Mutating an antibody against an acyl carrier protein

The target is an acyl carrier protein from an Omnitrophica bacterium, one of a family of small proteins that hold growing acyl chains during biosynthesis.

Target sequence: MKTDEILHVIYDVIDDFNEEYDDYHLEKNPNTILFGPGRQLDSLGFVNLIVAVEERLCDETGQSLTLADEKAMSRQNSPFRTIATLSEYIQSRLEEQS

The binder is an antibody Fv, which starts as: VH: EVQLVQSGAEVKKPGASVKVSCKASGYTFTSRSIYWVRQAPGQGLEWIGEILPYNGLTNFNEKFKSRATLTVDTSTSTAYLELSSLRSEDTAVYYCARGTHMEYWGQGTLVTVSS VL: DIQMTQSPSSLSASVGDRVTITCKASQNVDGDLAWFQQKPGKAPKGLIYSYDKLQSGVPSRFSGSGSGTDFTLTISSLQPEDFATYYCQQSSILKYTFGQGTKVEIK

The site spans an acidic stretch at E20–Y24, a loop at F35–D42, the helix at S43–N48 and a patch around M73–Q76. Numbering runs sequentially along each chain. Binder residues are labelled heavy-chain or light-chain, and unlabelled residues belong to the target. Nothing here is measured in a lab: every structure and every outcome is a computed prediction.

The first step combines heavy-chain R32Y and L52Y. Predicted binding falls far below that of the starting design, which remains the working design. The arginine forms a salt bridge with D23 and the leucine rests on L44. The variant cannot be placed reliably, so the lost charge pair and the added bulk are only possible explanations.

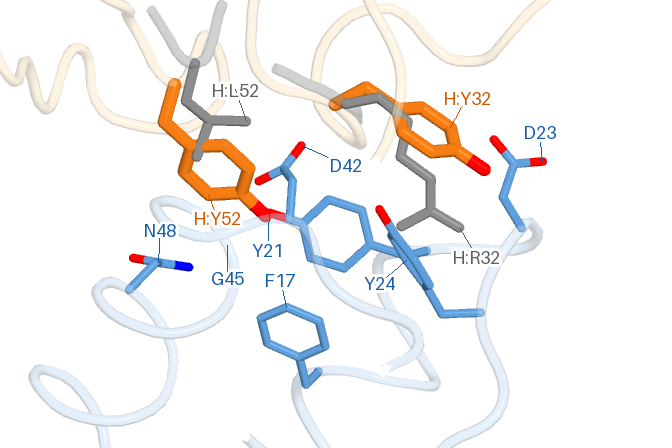
Heavy-chain L52Y and R32Y near Y21, D23 and Y24, with old side chains gray, new ones orange and target residues blue. The close-ups each come from a single predicted structure, whose polar contacts are dashed; only those that persist from model to model count as bonds in the text.

The next step brings in heavy-chain S31Y with light-chain G31L and L94M. The result is a weaker predicted binder and is dropped. The tyrosine lies against E20 and Y21 but lacks the serine's hydrogen bonds to D23 and Y24. The leucine reaches P37, while the methionine trades a backbone hydrogen bond to S43 for packing against F35, S43, V47 and M73. The added packing may not repay the lost polar bonds.

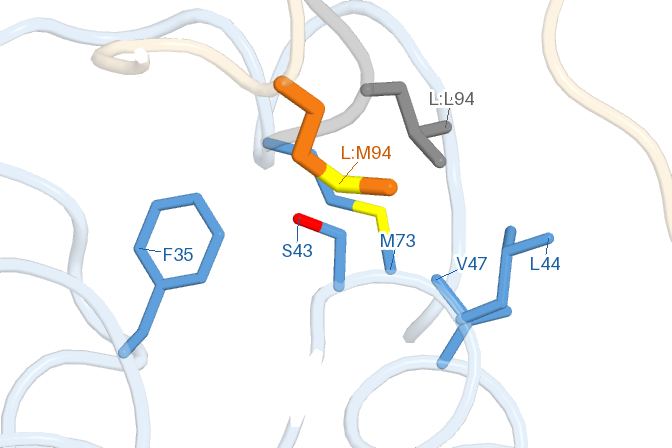
Light-chain L94M beside F35, S43, V47 and M73.

Under light-chain N28F and Y96Q, predicted binding is roughly preserved, and the working design stays. The phenylalanine settles against Q76 and the glutamine hydrogen-bonds to S43, both previously only grazed from these positions. However, light-chain D30 leaves Q76 and light-chain L94 loses its bond to S43, so the contacts seem merely to change hands.

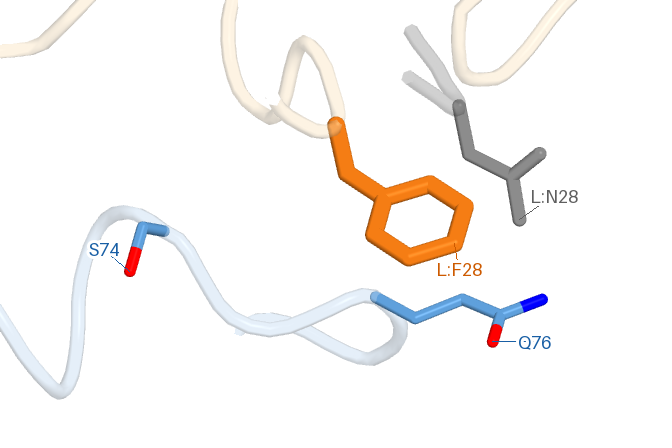
Light-chain N28F beside S74 and Q76.

Following heavy-chain T100Q and light-chain G31P, the complex shows severely impaired binding in the model, and both are discarded. The threonine sits against R39 and hydrogen-bonds to the Q40 backbone, while the glycine skims F35–P37. No dependable pose emerges. Glutamine may be too long here, or proline may distort its loop.

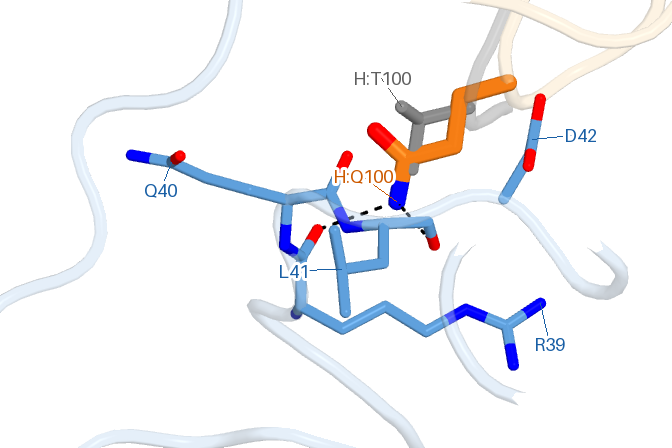
Heavy-chain T100Q beside R39, Q40, L41 and D42.

Light-chain G31P returns with light-chain S91N and I93L. Predicted binding trails the working design by a wide margin, so nothing is kept. The proline meets P37, but light-chain S50 and Y51 come off it, and the asparagine makes only glancing contact. The isoleucine's hold on F35, F46 and M73 gives way to a leucine on S74. Leaving that hydrophobic patch is a plausible cost.

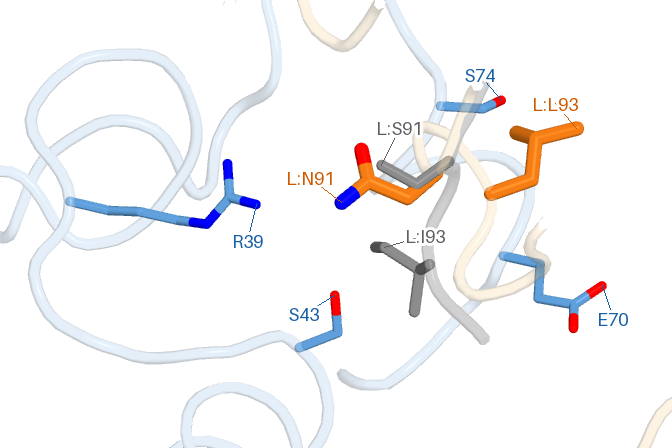
Light-chain I93L and S91N near R39, S43 and S74, with the old binder laid onto the new pose.

Once heavy-chain S33K and Y54H and light-chain D32I are introduced, the binder is predicted to be much weaker, and the set is dropped. The original residues hydrogen-bond to D42, hydrogen-bond to E20 and pair with R39, respectively. With all three disturbed and no trustworthy pose, the loss cannot be assigned to any one.

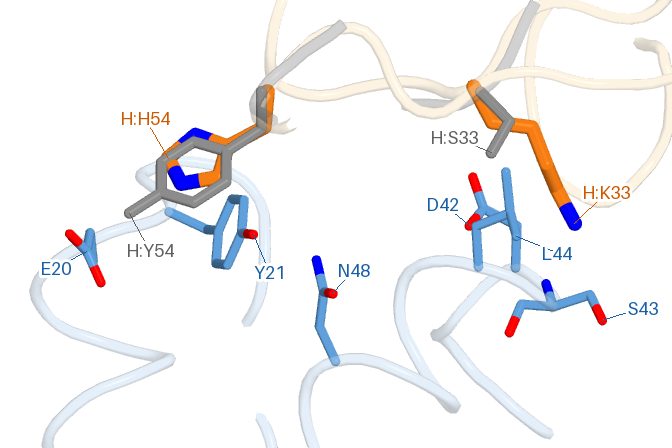
Heavy-chain S33K and Y54H near E20, Y21 and D42, with the variant laid onto the earlier pose.

Under heavy-chain S31D, L52F and T100V, predicted binding is improved, and this becomes the working design. The phenylalanine extends the leucine's contact with L44 to Y21 and G45. The valine loses the threonine's bond to Q40 but adds packing on L41. The aspartate hydrogen-bonds to the backbone of D22 and D23, despite sitting near their negative charges. Any of these could contribute, since backbone NH groups can accommodate a carboxylate even within an acidic stretch.

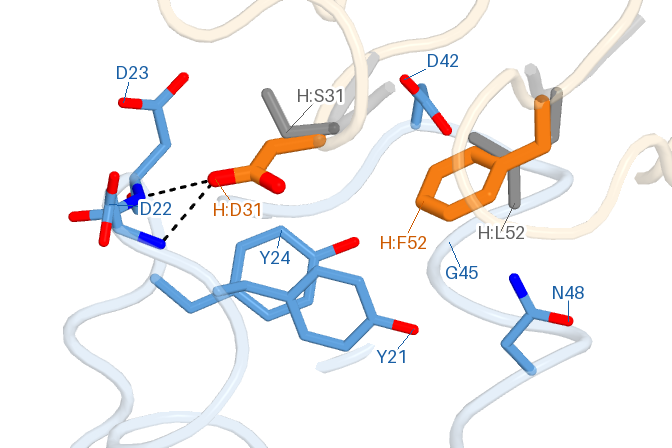
Heavy-chain S31D and L52F near Y21, D22, D23 and G45.

Following heavy-chain T28K and F52L and light-chain S50K, modelled binding is sharply impaired, and the working design stands. The threonine lies against D22, the serine against P37, and the phenylalanine spans Y21, L44 and G45. The variant has no reliable pose. Since the starting design tolerates leucine here, the long, charged lysines are also suspects.

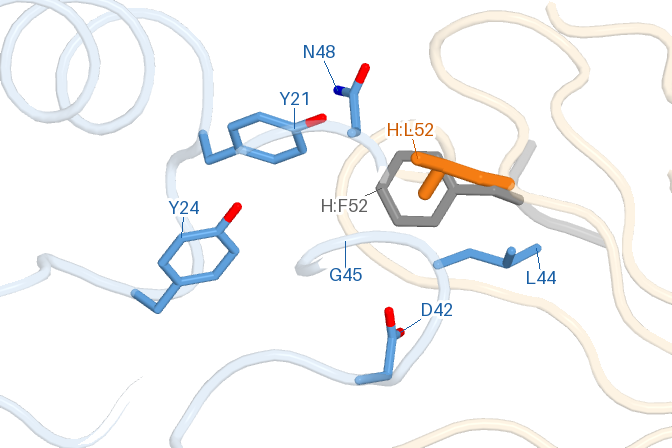
Heavy-chain F52L among Y21, L44 and G45.

Predicted binding by the variant with heavy-chain F52Y and light-chain L94I falls well short of the working design, and it is set aside. The tyrosine keeps the phenylalanine's contacts, adds N48 and hydrogen-bonds to Y24. The isoleucine touches S43 and M73, where the leucine covers L44 and V47. These contacts do not readily explain so large a loss, though both variants with this tyrosine fare badly.

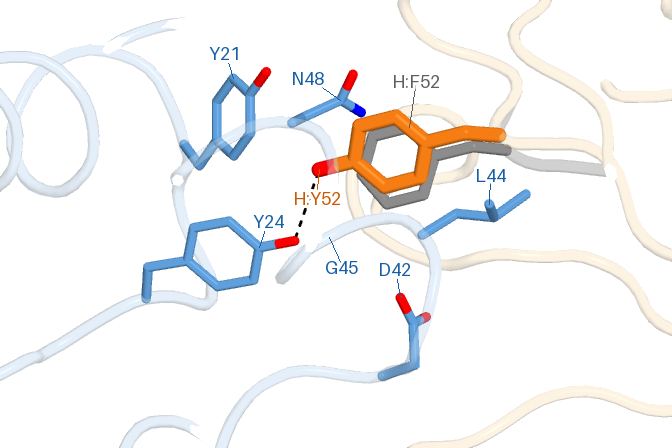
Heavy-chain F52Y among Y21, Y24, L44 and N48.

Once heavy-chain R32S, Y54R and V100T are introduced, the binder is predicted to be tighter, and all three carry forward. The serine gives up the salt bridge to D23 and hardly contacts the target, but heavy-chain T28 gains a backbone bond to D23 and heavy-chain D31 reaches Y24. The new arginine, like the tyrosine before it, rests on Y21, and it bonds to the E20 backbone. The restored threonine again bonds to the Q40 backbone. Perhaps the small serine lets its loop settle closer.

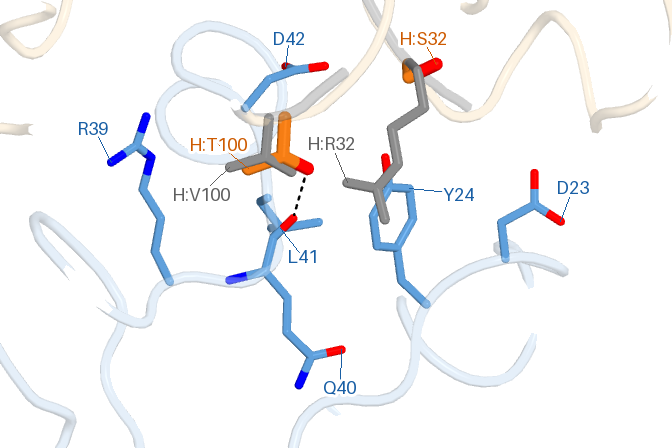
Heavy-chain V100T and R32S near D23, Y24, R39 and Q40.

Under heavy-chain T28S, D31L and F52V, predicted binding is greatly impaired, and none is retained. The pose shifts. The serine loses the threonine's bonds to D22 and D23, the leucine exchanges the aspartate's hydrogen bonds for packing on F17, Y21 and Y24, and the valine reaches only L44. The grip on the acidic stretch appears to loosen.

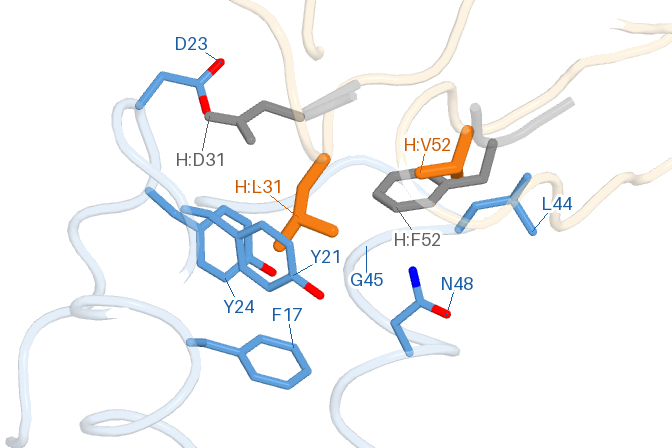
Heavy-chain D31L and F52V near F17, Y21, Y24 and L44.

Following light-chain D32L and S92T, the complex shows improved predicted binding and becomes the working design. The leucine surrenders the aspartate's salt bridge to R39 but lies along F35, G36, P37 and R39. The threonine makes only slight contact, while light-chain L94 gains V47 and light-chain Y96 bonds to S43. Covering this largely nonpolar loop may be worth more than a charge pair, although the earlier variant with isoleucine here warns that hydrophobicity is no guarantee.

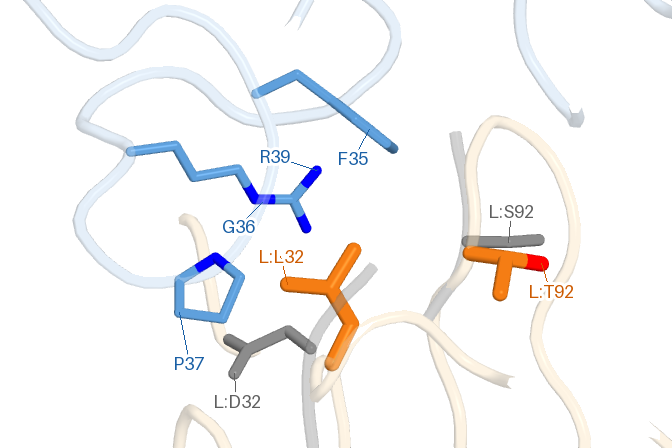
Light-chain D32L and S92T beside F35, G36, P37 and R39.

Predicted binding by the variant with heavy-chain L57D and light-chain G31R lags far behind the working design, which is unchanged. The antibody adopts a different pose. The aspartate pairs with R39 where the leucine covered L44, and the arginine pairs with E54 and E55, whereas the glycine brushed P37. These salt bridges come with a displaced binder and probably do not replace the original fit.

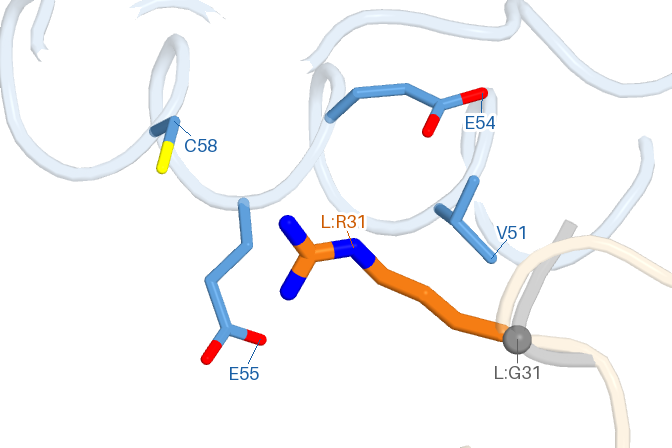
Light-chain G31R near V51, E54 and E55, with the old binder laid onto the new pose.

Once heavy-chain S32R and light-chain L32D are introduced, the predicted binder is weaker, so both are dropped. The salt bridges to D23 and R39 return. However, the leucine's packing on F35–P37 goes, as do the contacts of heavy-chain D31 and R98 with Y24. Together, the charge pairs seem worth less than what they displace.

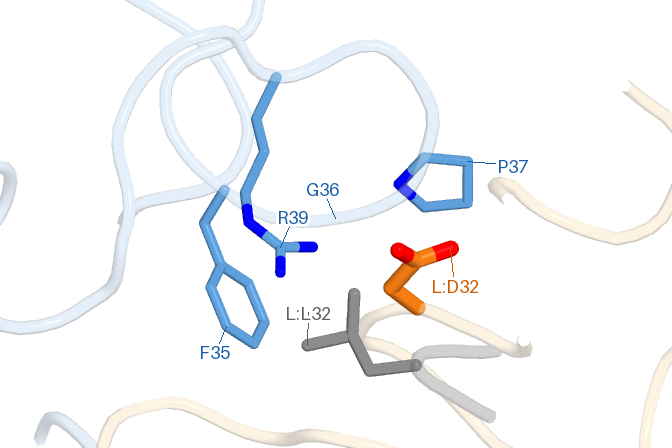
Light-chain L32D beside F35, G36, P37 and R39.

Under heavy-chain D31S and light-chain L32D, predicted binding is heavily impaired, and the working design holds. The light-chain aspartate again trades loop packing for the R39 salt bridge. The serine only rests against D23, without the former backbone bonds or contacts with Y21 and Y24. The drop exceeds that of the previous step, which suggests that heavy-chain D31 matters, though the two variants also differ at heavy-chain position 32.

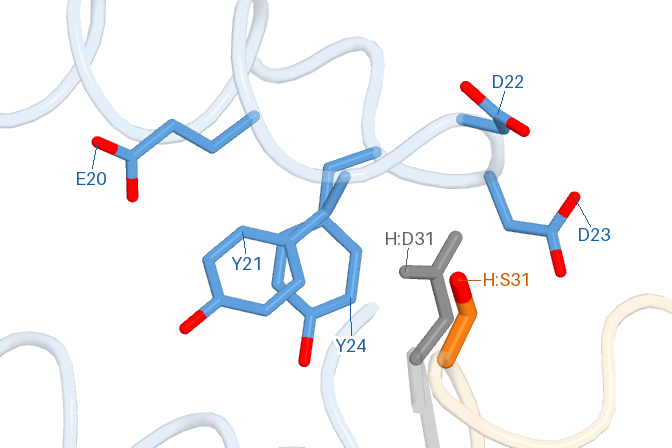
Heavy-chain D31S beside Y21, D22, D23 and Y24.

The best design carries heavy-chain S31D, R32S, L52F and Y54R with light-chain D32L and S92T. Its interface is modelled confidently, and its predicted binding is far better than at the start.

Best design: VH: EVQLVQSGAEVKKPGASVKVSCKASGYTFTDSSIYWVRQAPGQGLEWIGEIFPRNGLTNFNEKFKSRATLTVDTSTSTAYLELSSLRSEDTAVYYCARGTHMEYWGQGTLVTVSS VL: DIQMTQSPSSLSASVGDRVTITCKASQNVDGLLAWFQQKPGKAPKGLIYSYDKLQSGVPSRFSGSGSGTDFTLTISSLQPEDFATYYCQQSTILKYTFGQGTKVEIK

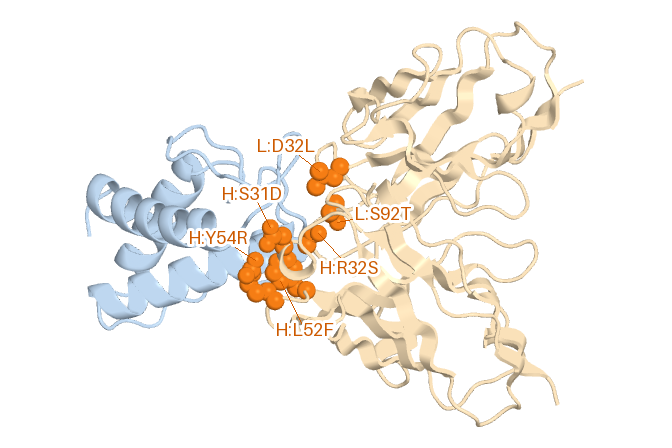
The whole final complex, with the target pale blue, the binder pale orange and side chains that differ from the start as orange spheres.

Because mutations arrive in groups, the predictions support combinations more firmly than single residues. On the heavy chain, they favor short hydrogen-bonding side chains: heavy-chain T28 and D31 at D22 and D23, heavy-chain S33 at D42, and heavy-chain T100 at the R39–L41 loop, where valine is also tolerated. Heavy-chain position 32 does well as a small serine, and heavy-chain R54 rests on Y21. Nonpolar contact comes from heavy-chain F52 across Y21, L44 and G45, heavy-chain L57 on L44, light-chain L32 along F35–R39, light-chain I93 on F35, F46 and M73, and light-chain L94 on V47.

The predictions argue against replacing light-chain G31, putting tyrosine or smaller side chains at heavy-chain position 52, and adding salt bridges at the expense of close packing.